The starting design is an 87-residue minibinder that rests its second and third helices against the strands and loops of a DUF2442 domain-containing protein from Bacteroidota. All structures and binding effects described here come from computer prediction, with no laboratory measurement behind them.

Target: MSTLDKTSDNKIINKRSKDPFDRLIFEKGLRATEIMVNKKLRTMVVLLNNGIVIKVPIDLYNGLKNATQEQLNKWELISGGVGIHWKSLNEDLSLKGLIKESVMASALNRLEGKTKGELSIF

Starting binder: MSEEAEEVLRRVKRLLEEVARENPRLRGLLAEVEEIIRRHMRDGDLDVVIDMLRWFIRRYGNSPRIRREGRRIIARLERMRRRERRR

Predicted starting complex, target first:
């Protein structure tokens, strides 16, 4: 799966997008502000400027899943937190993509939690 | 969970709260870090806990007190881990 959001790298905010995540980011100013990414946890935790925390599995991103912890620590925010860049890994992740993956991961976790201990599903 | 593990968790909580008080914008992130540490302490995953505390000290260990307390907690965890491996 591509981790690129080509429209976010070189474009001014889309003022008329109907995508509700674009509205949150480009009209309402939602931004990533701090990251904790951990190889042993296989997880990235992203703090947003409204206080919300999202979690995303790093295995979804080929550039991240095999990186060393030292490489993972060298992240920087793009455009004030619209995206995240790892220079040593040549990996860019958009905040929009991270939010969508976090929602998907959370939804799957709740469904598996309702079956509670019966199956291990990848 | 052992009484030693509970003591470590109390020390971790105090350390994270100190940083959160000085950096209120980080409160949500540090609360999540604490929950992750608590979960892995309960499960005996000391490698993860040590790694997260090392990350914390590197990122937020701006004062000698925070660095010193963090390293003392890590040293305690390393002793606990060695004891588990010798069984």
């Amino acid at each position: 799966m591509s981790t690129l959001d080509k429209t976010s790298d070189n474009k001014i905010i889309n003022k008329r997008s109907k995508d509700p995540f674009d509205r949150l980011i480009f009209e309402k100013g939602l931004r990533a502000t701090e990251i904790m990414v951990n190889k042993k946890l296989r997880t990235m935790v992203v703090l947003l400027n409204n206080g919300i925390v999202i979690k995303v599995p790093i295995d979804l991103y080929n550039g991240l899943k095999n990186a060393t912890q030292e490489q993972l620590n060298k992240w920087e925010l793009i455009s004030g937190g619209v995206g995240i860049h790892w220079k040593s890994l040549n990996e860019d992740l958009s905040l929009k993509g991270l939010i969508k993956e976090s929602v998907m991961a959370s939804a799957l976790n709740r469904l598996e939690g309702k079956t509670k201990g019966e199956l291990s599903i990848f | 969970m052992s009484e030693e593990a509970e003591e470590v968790l109390r020390r971790v909580k105090r350390l994270l709260e100190e940083v959160a008080r000085e950096n209120p914008r980080l409160r949500g992130l540090l609360a999540e870090v604490e929950e992750i540490i608590r979960r892995h302490m309960r499960d005996g995953d000391l490698d993860v806990v040590i790694d997260m505390l090392r990350w914390f000290i590197r990122r937020y260990g701006n004062s000698p007190r925070i660095r010193r307390e963090g390293r003392r907690i890590i040293a305690r965890l390393e002793r606990m881990r060695r004891r588990e491996r010798r069984r």

On the binder's helix 2, Leu29 lies against the target's Glu34, Val45 and Leu47, and Glu32 forms a salt bridge with the target's Lys55. On helix 3, Met52 and Trp55 cover the target's Met36. The target's Glu34 also draws salt bridges from the binder's Arg25 and Arg59 and a hydrogen bond from its Tyr60. This design is the current lead to begin with.

## Mutant 1: L26A+E32F

The L26A+E32F variant is predicted to bind far more weakly. The binder's Leu26 rests on the target's Glu34, and alanine has much less reach. Phenylalanine in place of Glu32 cannot pair with the target's Lys55. No reliable bound structure emerges, and either edit could be responsible.

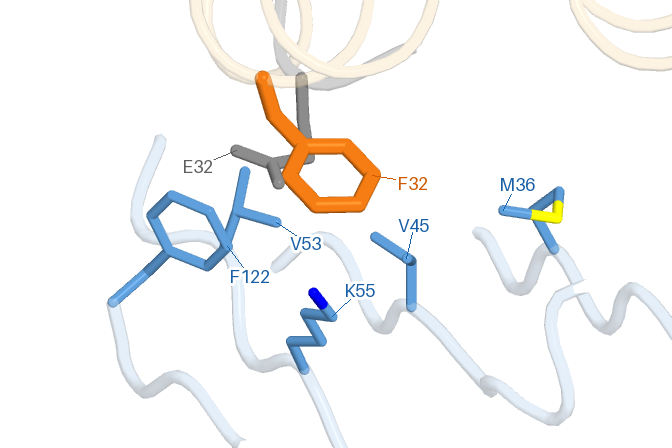
E32F beside the target's Val45, Val53 and Lys55, with the old side chain gray, the new one orange and target residues blue. Dashes in these pictures mark polar contacts in a single prediction; some don't hold up in repeat predictions, and the text doesn't count them.

## Mutant 2: E32Q

E32Q is expected to weaken the complex greatly. The binder's Glu32 lies across the target's Val45 and Val53 while pairing with Lys55. Glutamine has nearly the same shape but no charge, and the model can no longer place the binder with confidence. The negative charge therefore seems to matter, which would also fit the result with phenylalanine.

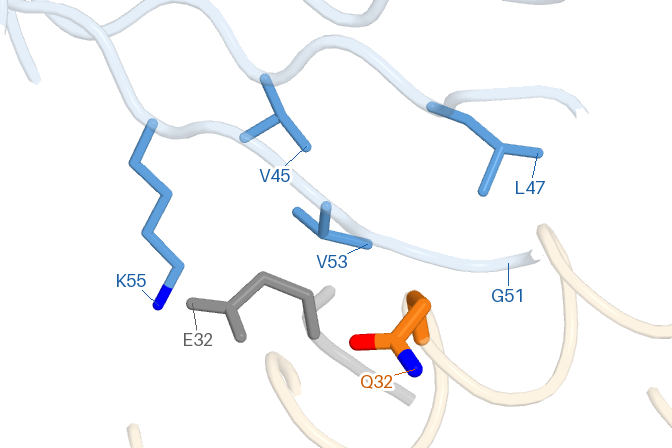
E32Q with the target's Val45, Val53 and Lys55.

## Mutant 3: R58K+R59K

For this binder, R58K+R59K hinders predicted binding. Both helix 3 positions stay positive, and Lys59 keeps the salt bridge to the target's Glu34. However, it loses arginine's packing against the target's Trp75, and Lys58 gives up a faint contact with the target's Asn73. Arginine's broad, flat tip may suit tryptophan better, though the two edits are not separated.

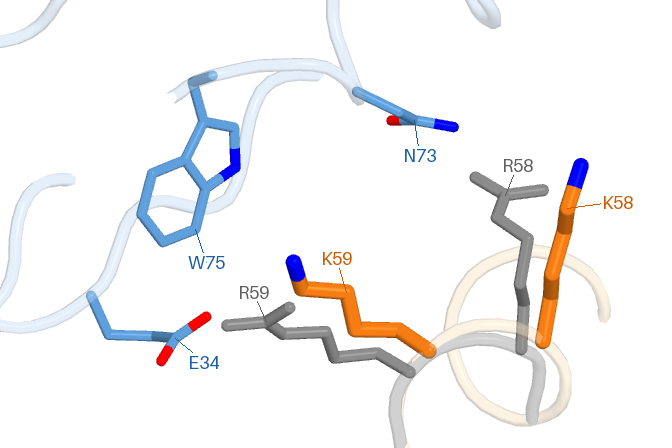
R58K+R59K near the target's Glu34, Asn73 and Trp75.

## Mutant 4: L26R+L29V+D47E

In the model, L26R+L29V+D47E sharply reduces affinity. It charges the binder's position 26, shortens the side chain that covers the target's Val45 and Leu47, and lengthens an acid that only grazes the target's Lys40. Lost hydrophobic packing is a plausible cause, but the binding mode is too uncertain to check.

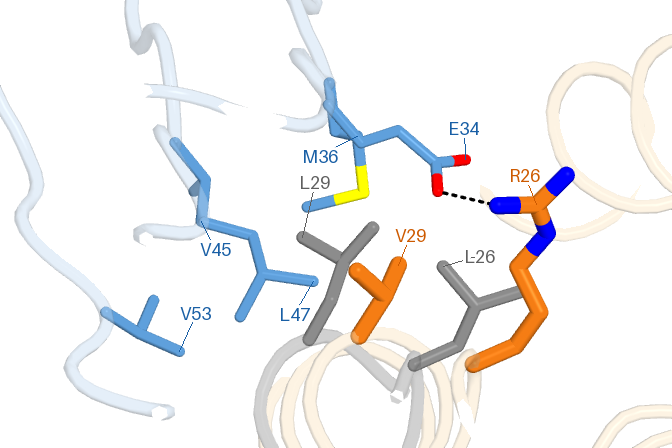
L26R and L29V with the target's Glu34, Val45 and Leu47.

## Mutant 5: L29F

L29F is expected to strengthen the complex. The binder's Phe29 keeps leucine's contacts with the target's Glu34, Val45 and Leu47, and extends to Ile35 and Met36. The larger ring appears to cover this mostly nonpolar strand surface more fully. That comes with some rearrangement, as the binder's Glu32 leaves the target's Val45 and its Met52 leaves Met36. This mutant becomes the current lead.

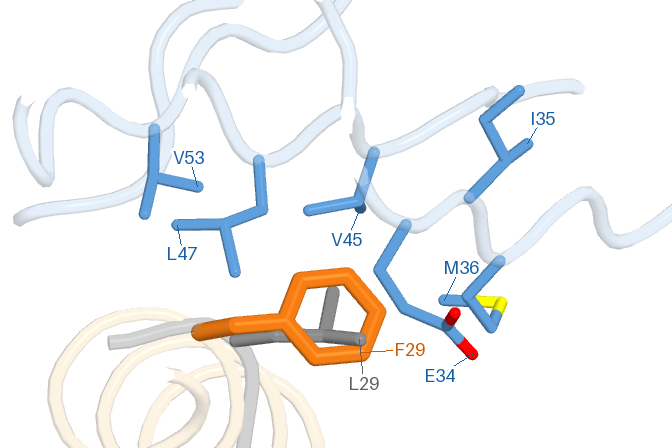
L29F among the target's Glu34, Ile35, Met36, Val45 and Leu47.

## Mutant 6: L26I+F29K+H40S

L26I+F29K+H40S severely hinders modelled binding. Isoleucine reshapes the binder's contact with the target's Glu34, lysine brings a charge to the patch under Phe29, and serine shortens the side chain resting on the target's Leu41. Burying lysine could be costly, but with no dependable complex the edits cannot be told apart.

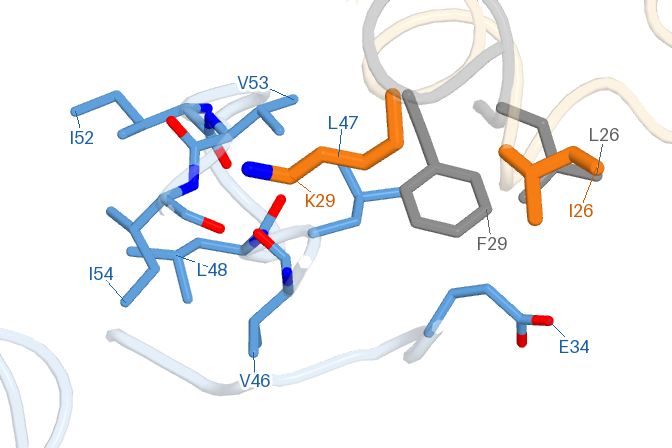
L26I and F29K overlaid on the earlier design's pose, near the target's Glu34, Leu47 and Val53.

## Mutant 7: L26F+F29Y+W55E

The L26F+F29Y+W55E variant has much lower predicted affinity. The binder gains bulk beside the target's Glu34, adds a hydroxyl to the ring at 29, and trades the tryptophan covering the target's Met36 for an acid. The last two edits add polarity at hydrophobic contacts, which may be why no convincing placement is found.

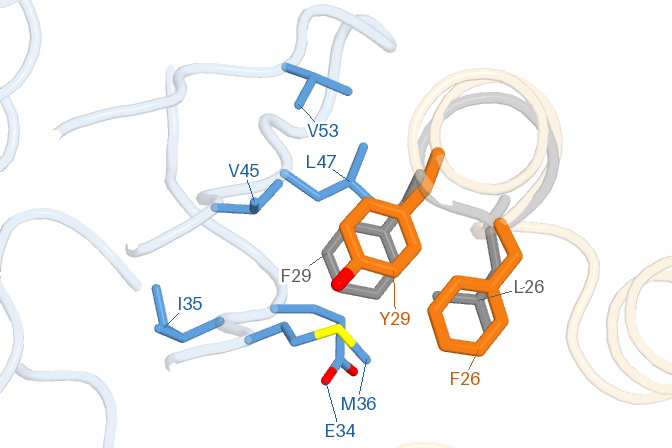
L26F and F29Y with the target's Glu34, Met36, Val45 and Leu47.

## Mutant 8: V33L+Y60F

V33L+Y60F is expected to make the complex stronger. The binder's Val33 has no lasting contact with the target, whereas the longer leucine reaches Met36, a good nonpolar partner. Phe60 gives up tyrosine's hydrogen bond to the target's Glu34 and packs against that residue instead.

Elsewhere, the binder's Leu26, Phe29 and Met52 lose contact with the target's Glu34, Met36 and Leu41, respectively. Neither edit can take sole credit, and both join the current lead.

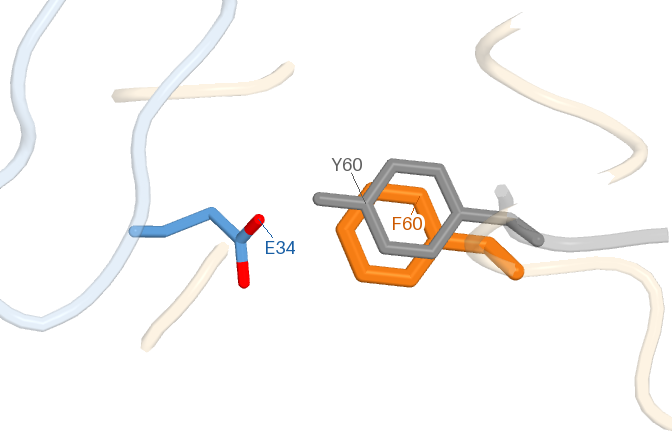
Y60F beside the target's Glu34.

## Mutant 9: G28S+H40Q+R42E

For this binder, G28S+H40Q+R42E helps predicted binding. The binder's Gly28 only brushes the target's Val53, while serine forms a hydrogen bond to the backbone of the target's Gly51. Gln40 rests on the target's Leu41 as histidine does, and position 42 has no steady partner before or after. The binder's Leu26 also returns to the target's Glu34. The new hydrogen bond is a plausible contributor, though it is not tested alone. All three edits are carried forward.

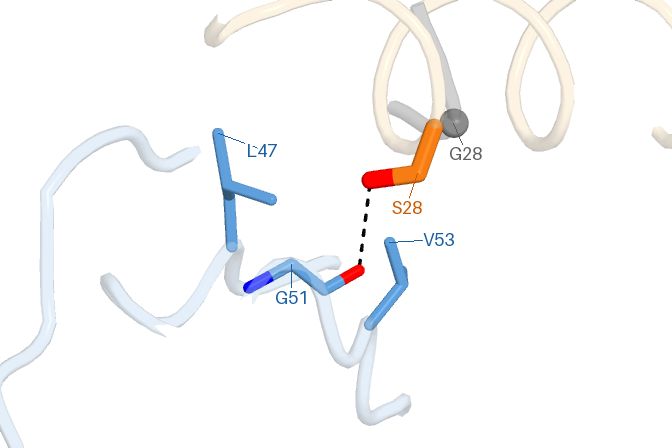
G28S near the target's Leu47, Gly51 and Val53.

## Mutant 10: L33Y+R59Y

L33Y+R59Y is computed to cut affinity drastically. In the current lead, Leu33 sits against the target's Met36 and Val45, where tyrosine may be too bulky or polar. Replacing the binder's Arg59 removes the charge that pairs with the target's Glu34. The resulting complex is too uncertain to show which matters more.

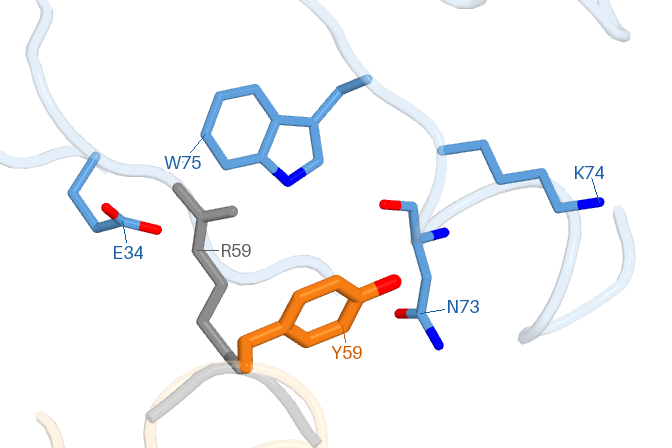
R59Y overlaid on the earlier design's pose, near the target's Glu34 and Trp75.

## Mutant 11: F29T+D51T

F29T+D51T is expected to leave the complex far weaker, and the binder finds no well-defined position. Threonine offers much less nonpolar surface than the binder's Phe29. At 51, it also cannot reproduce the salt bridge that aspartate makes with the target's Lys40 in the current lead. Both losses may contribute.

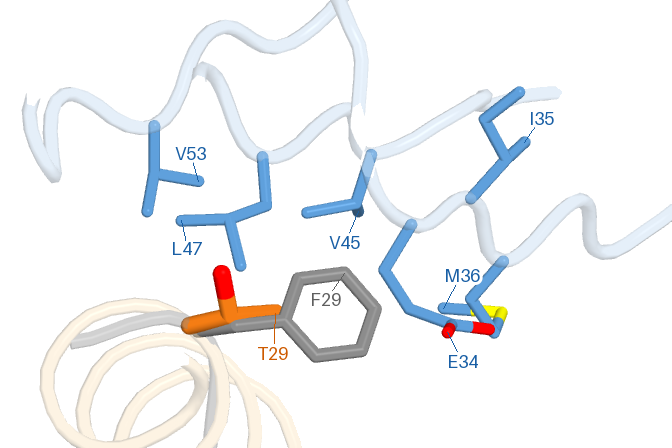
F29T overlaid on the earlier design's pose, with the target's Glu34, Ile35, Val45 and Leu47.

## Mutant 12: R25K+L26D+F29D

R25K+L26D+F29D badly hinders predicted binding. The binder's Arg25 now only skims the target's Thr33 and Leu47, so lysine looks like the mildest edit. The aspartates replace two hydrophobic side chains that rest on the target's negatively charged Glu34. Repulsion and lost packing are reasonable explanations, although there is no trustworthy structure to confirm them.

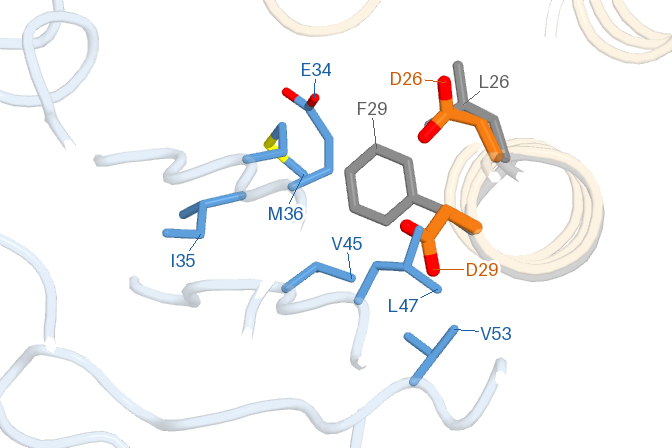
L26D and F29D overlaid on the earlier design's pose, around the target's Glu34, Val45 and Leu47.

## Mutant 13: I36F

The I36F variant shows a large drop in predicted affinity. The binder's Ile36, which starts out against the target's Leu41, touches Ile121 in the current lead. Phenylalanine is also hydrophobic, yet the model cannot settle on a complex. That suggests a space too tight, or too differently shaped, for a ring.

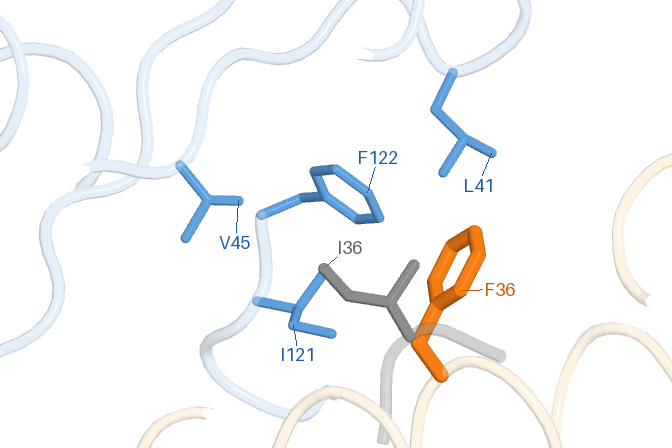
I36F among the target's Leu41, Val45, Ile121 and Phe122.

## Mutant 14: R39T

R39T is expected to leave the strength of the complex about the same. The binder's Arg39 donates a hydrogen bond to the backbone of the target's Ser120, and the shorter threonine makes no stable contact. This bond to a loop apparently adds little, perhaps because water serves as well. The current lead keeps Arg39.

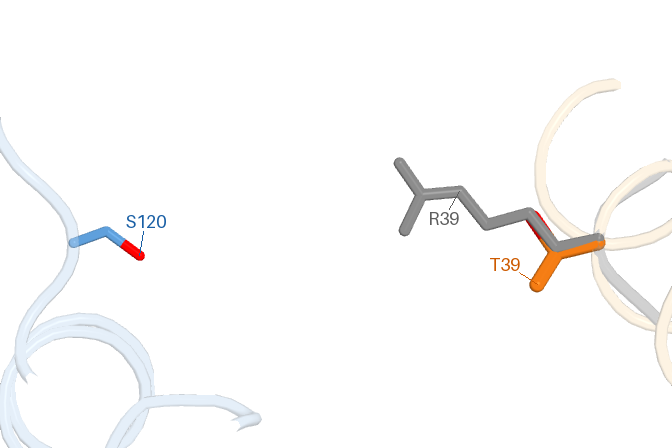
R39T beside the target's Ser120.

## Mutant 15: F60L

For this binder, F60L is roughly neutral for predicted binding. Leucine makes only glancing contact with the target's Glu34, where phenylalanine packs against it. The binder's Arg59 gains packing on Glu34 while Leu26 loses it. An aromatic ring seems unnecessary here, but with no clear gain, Phe60 stays.

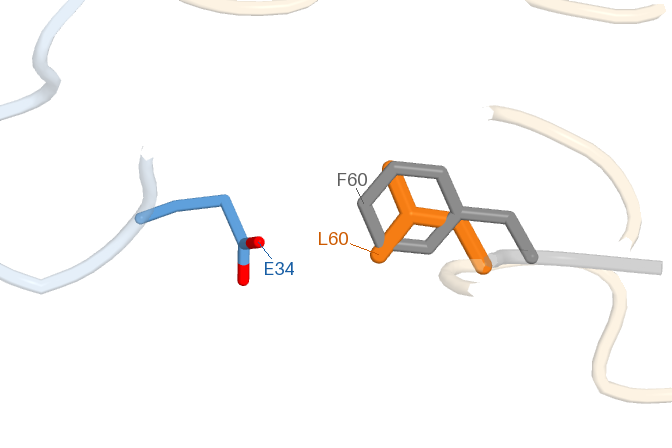
F60L next to the target's Glu34.

## Mutant 16: I36W

I36W is predicted to reduce affinity steeply. Tryptophan puts an even larger ring than phenylalanine where the binder's isoleucine meets the target's Ile121, and again no credible bound arrangement appears. Together, the two single edits point to limited room at this position.

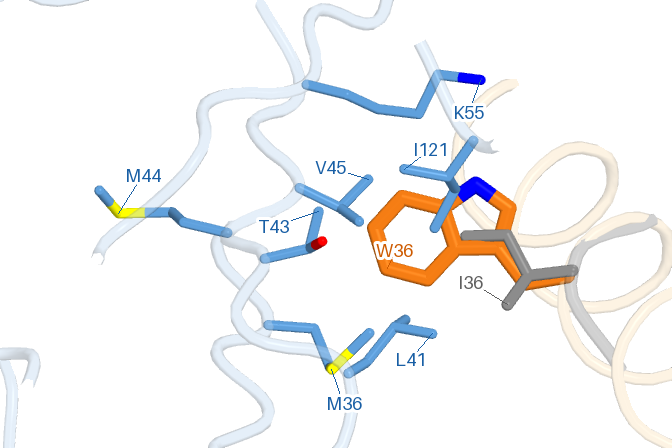
I36W overlaid on the earlier design's pose, near the target's Leu41, Val45 and Ile121.

## Mutant 17: D47E+R59D

D47E+R59D is expected to weaken the complex considerably. The binder's Glu47 turns aspartate's simple contact with the target's Lys40 into a salt bridge. Asp59, however, loses arginine's salt bridge and its packing on the target's Trp75, and sets a negative charge close to the target's Glu34. The binder's Leu26 also slips off Glu34. The charge reversal probably outweighs anything the new bridge offers.

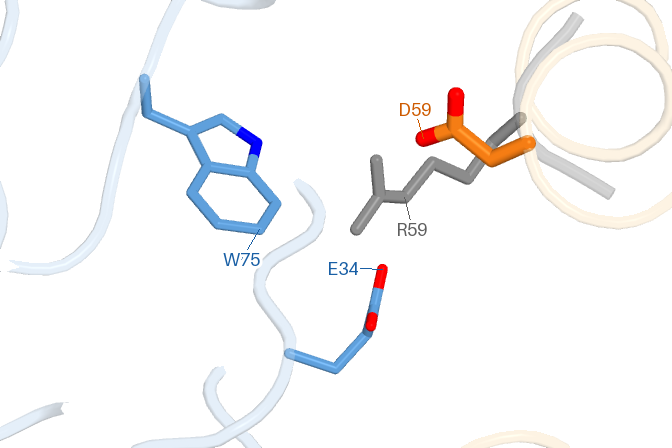
R59D with the target's Glu34 and Trp75.

## The best design

The best design is mutant 9, which carries G28S+L29F+V33L+H40Q+R42E+Y60F relative to the start. It is predicted to bind far better than the starting design, and its interface is modelled with confidence.

Final binder: MSEEAEEVLRRVKRLLEEVARENPRLRSFLAELEEIIRRQMEDGDLDVVIDMLRWFIRRFGNSPRIRREGRRIIARLERMRRRERRR

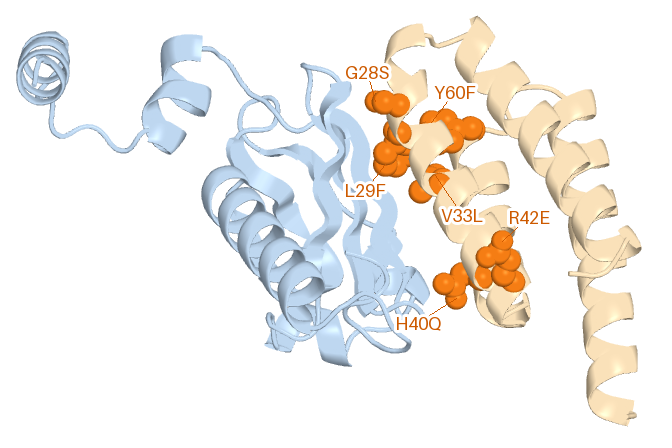
The whole final complex, with the target pale blue, the binder pale orange and side chains that differ from the start as orange spheres.

## What this target wants

The predictions favor hydrophobic cover over the target's strands, with phenylalanine at binder position 29 against Ile35, Val45 and Leu47. Leu33, Met52 and Trp55 cover the target's Met36, and Leu26 rests on Glu34. Position 36 does best with its compact isoleucine.

Around that core, they favor complementary charges: an acid at binder position 32 for the target's Lys55, and arginine at 59 for Glu34 and Trp75. The binder's Asp51 pairing with Lys40 and Ser28 bonding to the Gly51 backbone look useful, though neither is tested alone. Binder positions 39 and 60 tolerate threonine and leucine, respectively.

The predictions argue against aromatic rings at binder position 36 and against removing the charge at 32. With less certainty, since these edits come in combinations, they also disfavor small or polar side chains at 29 and acids facing the target's Glu34.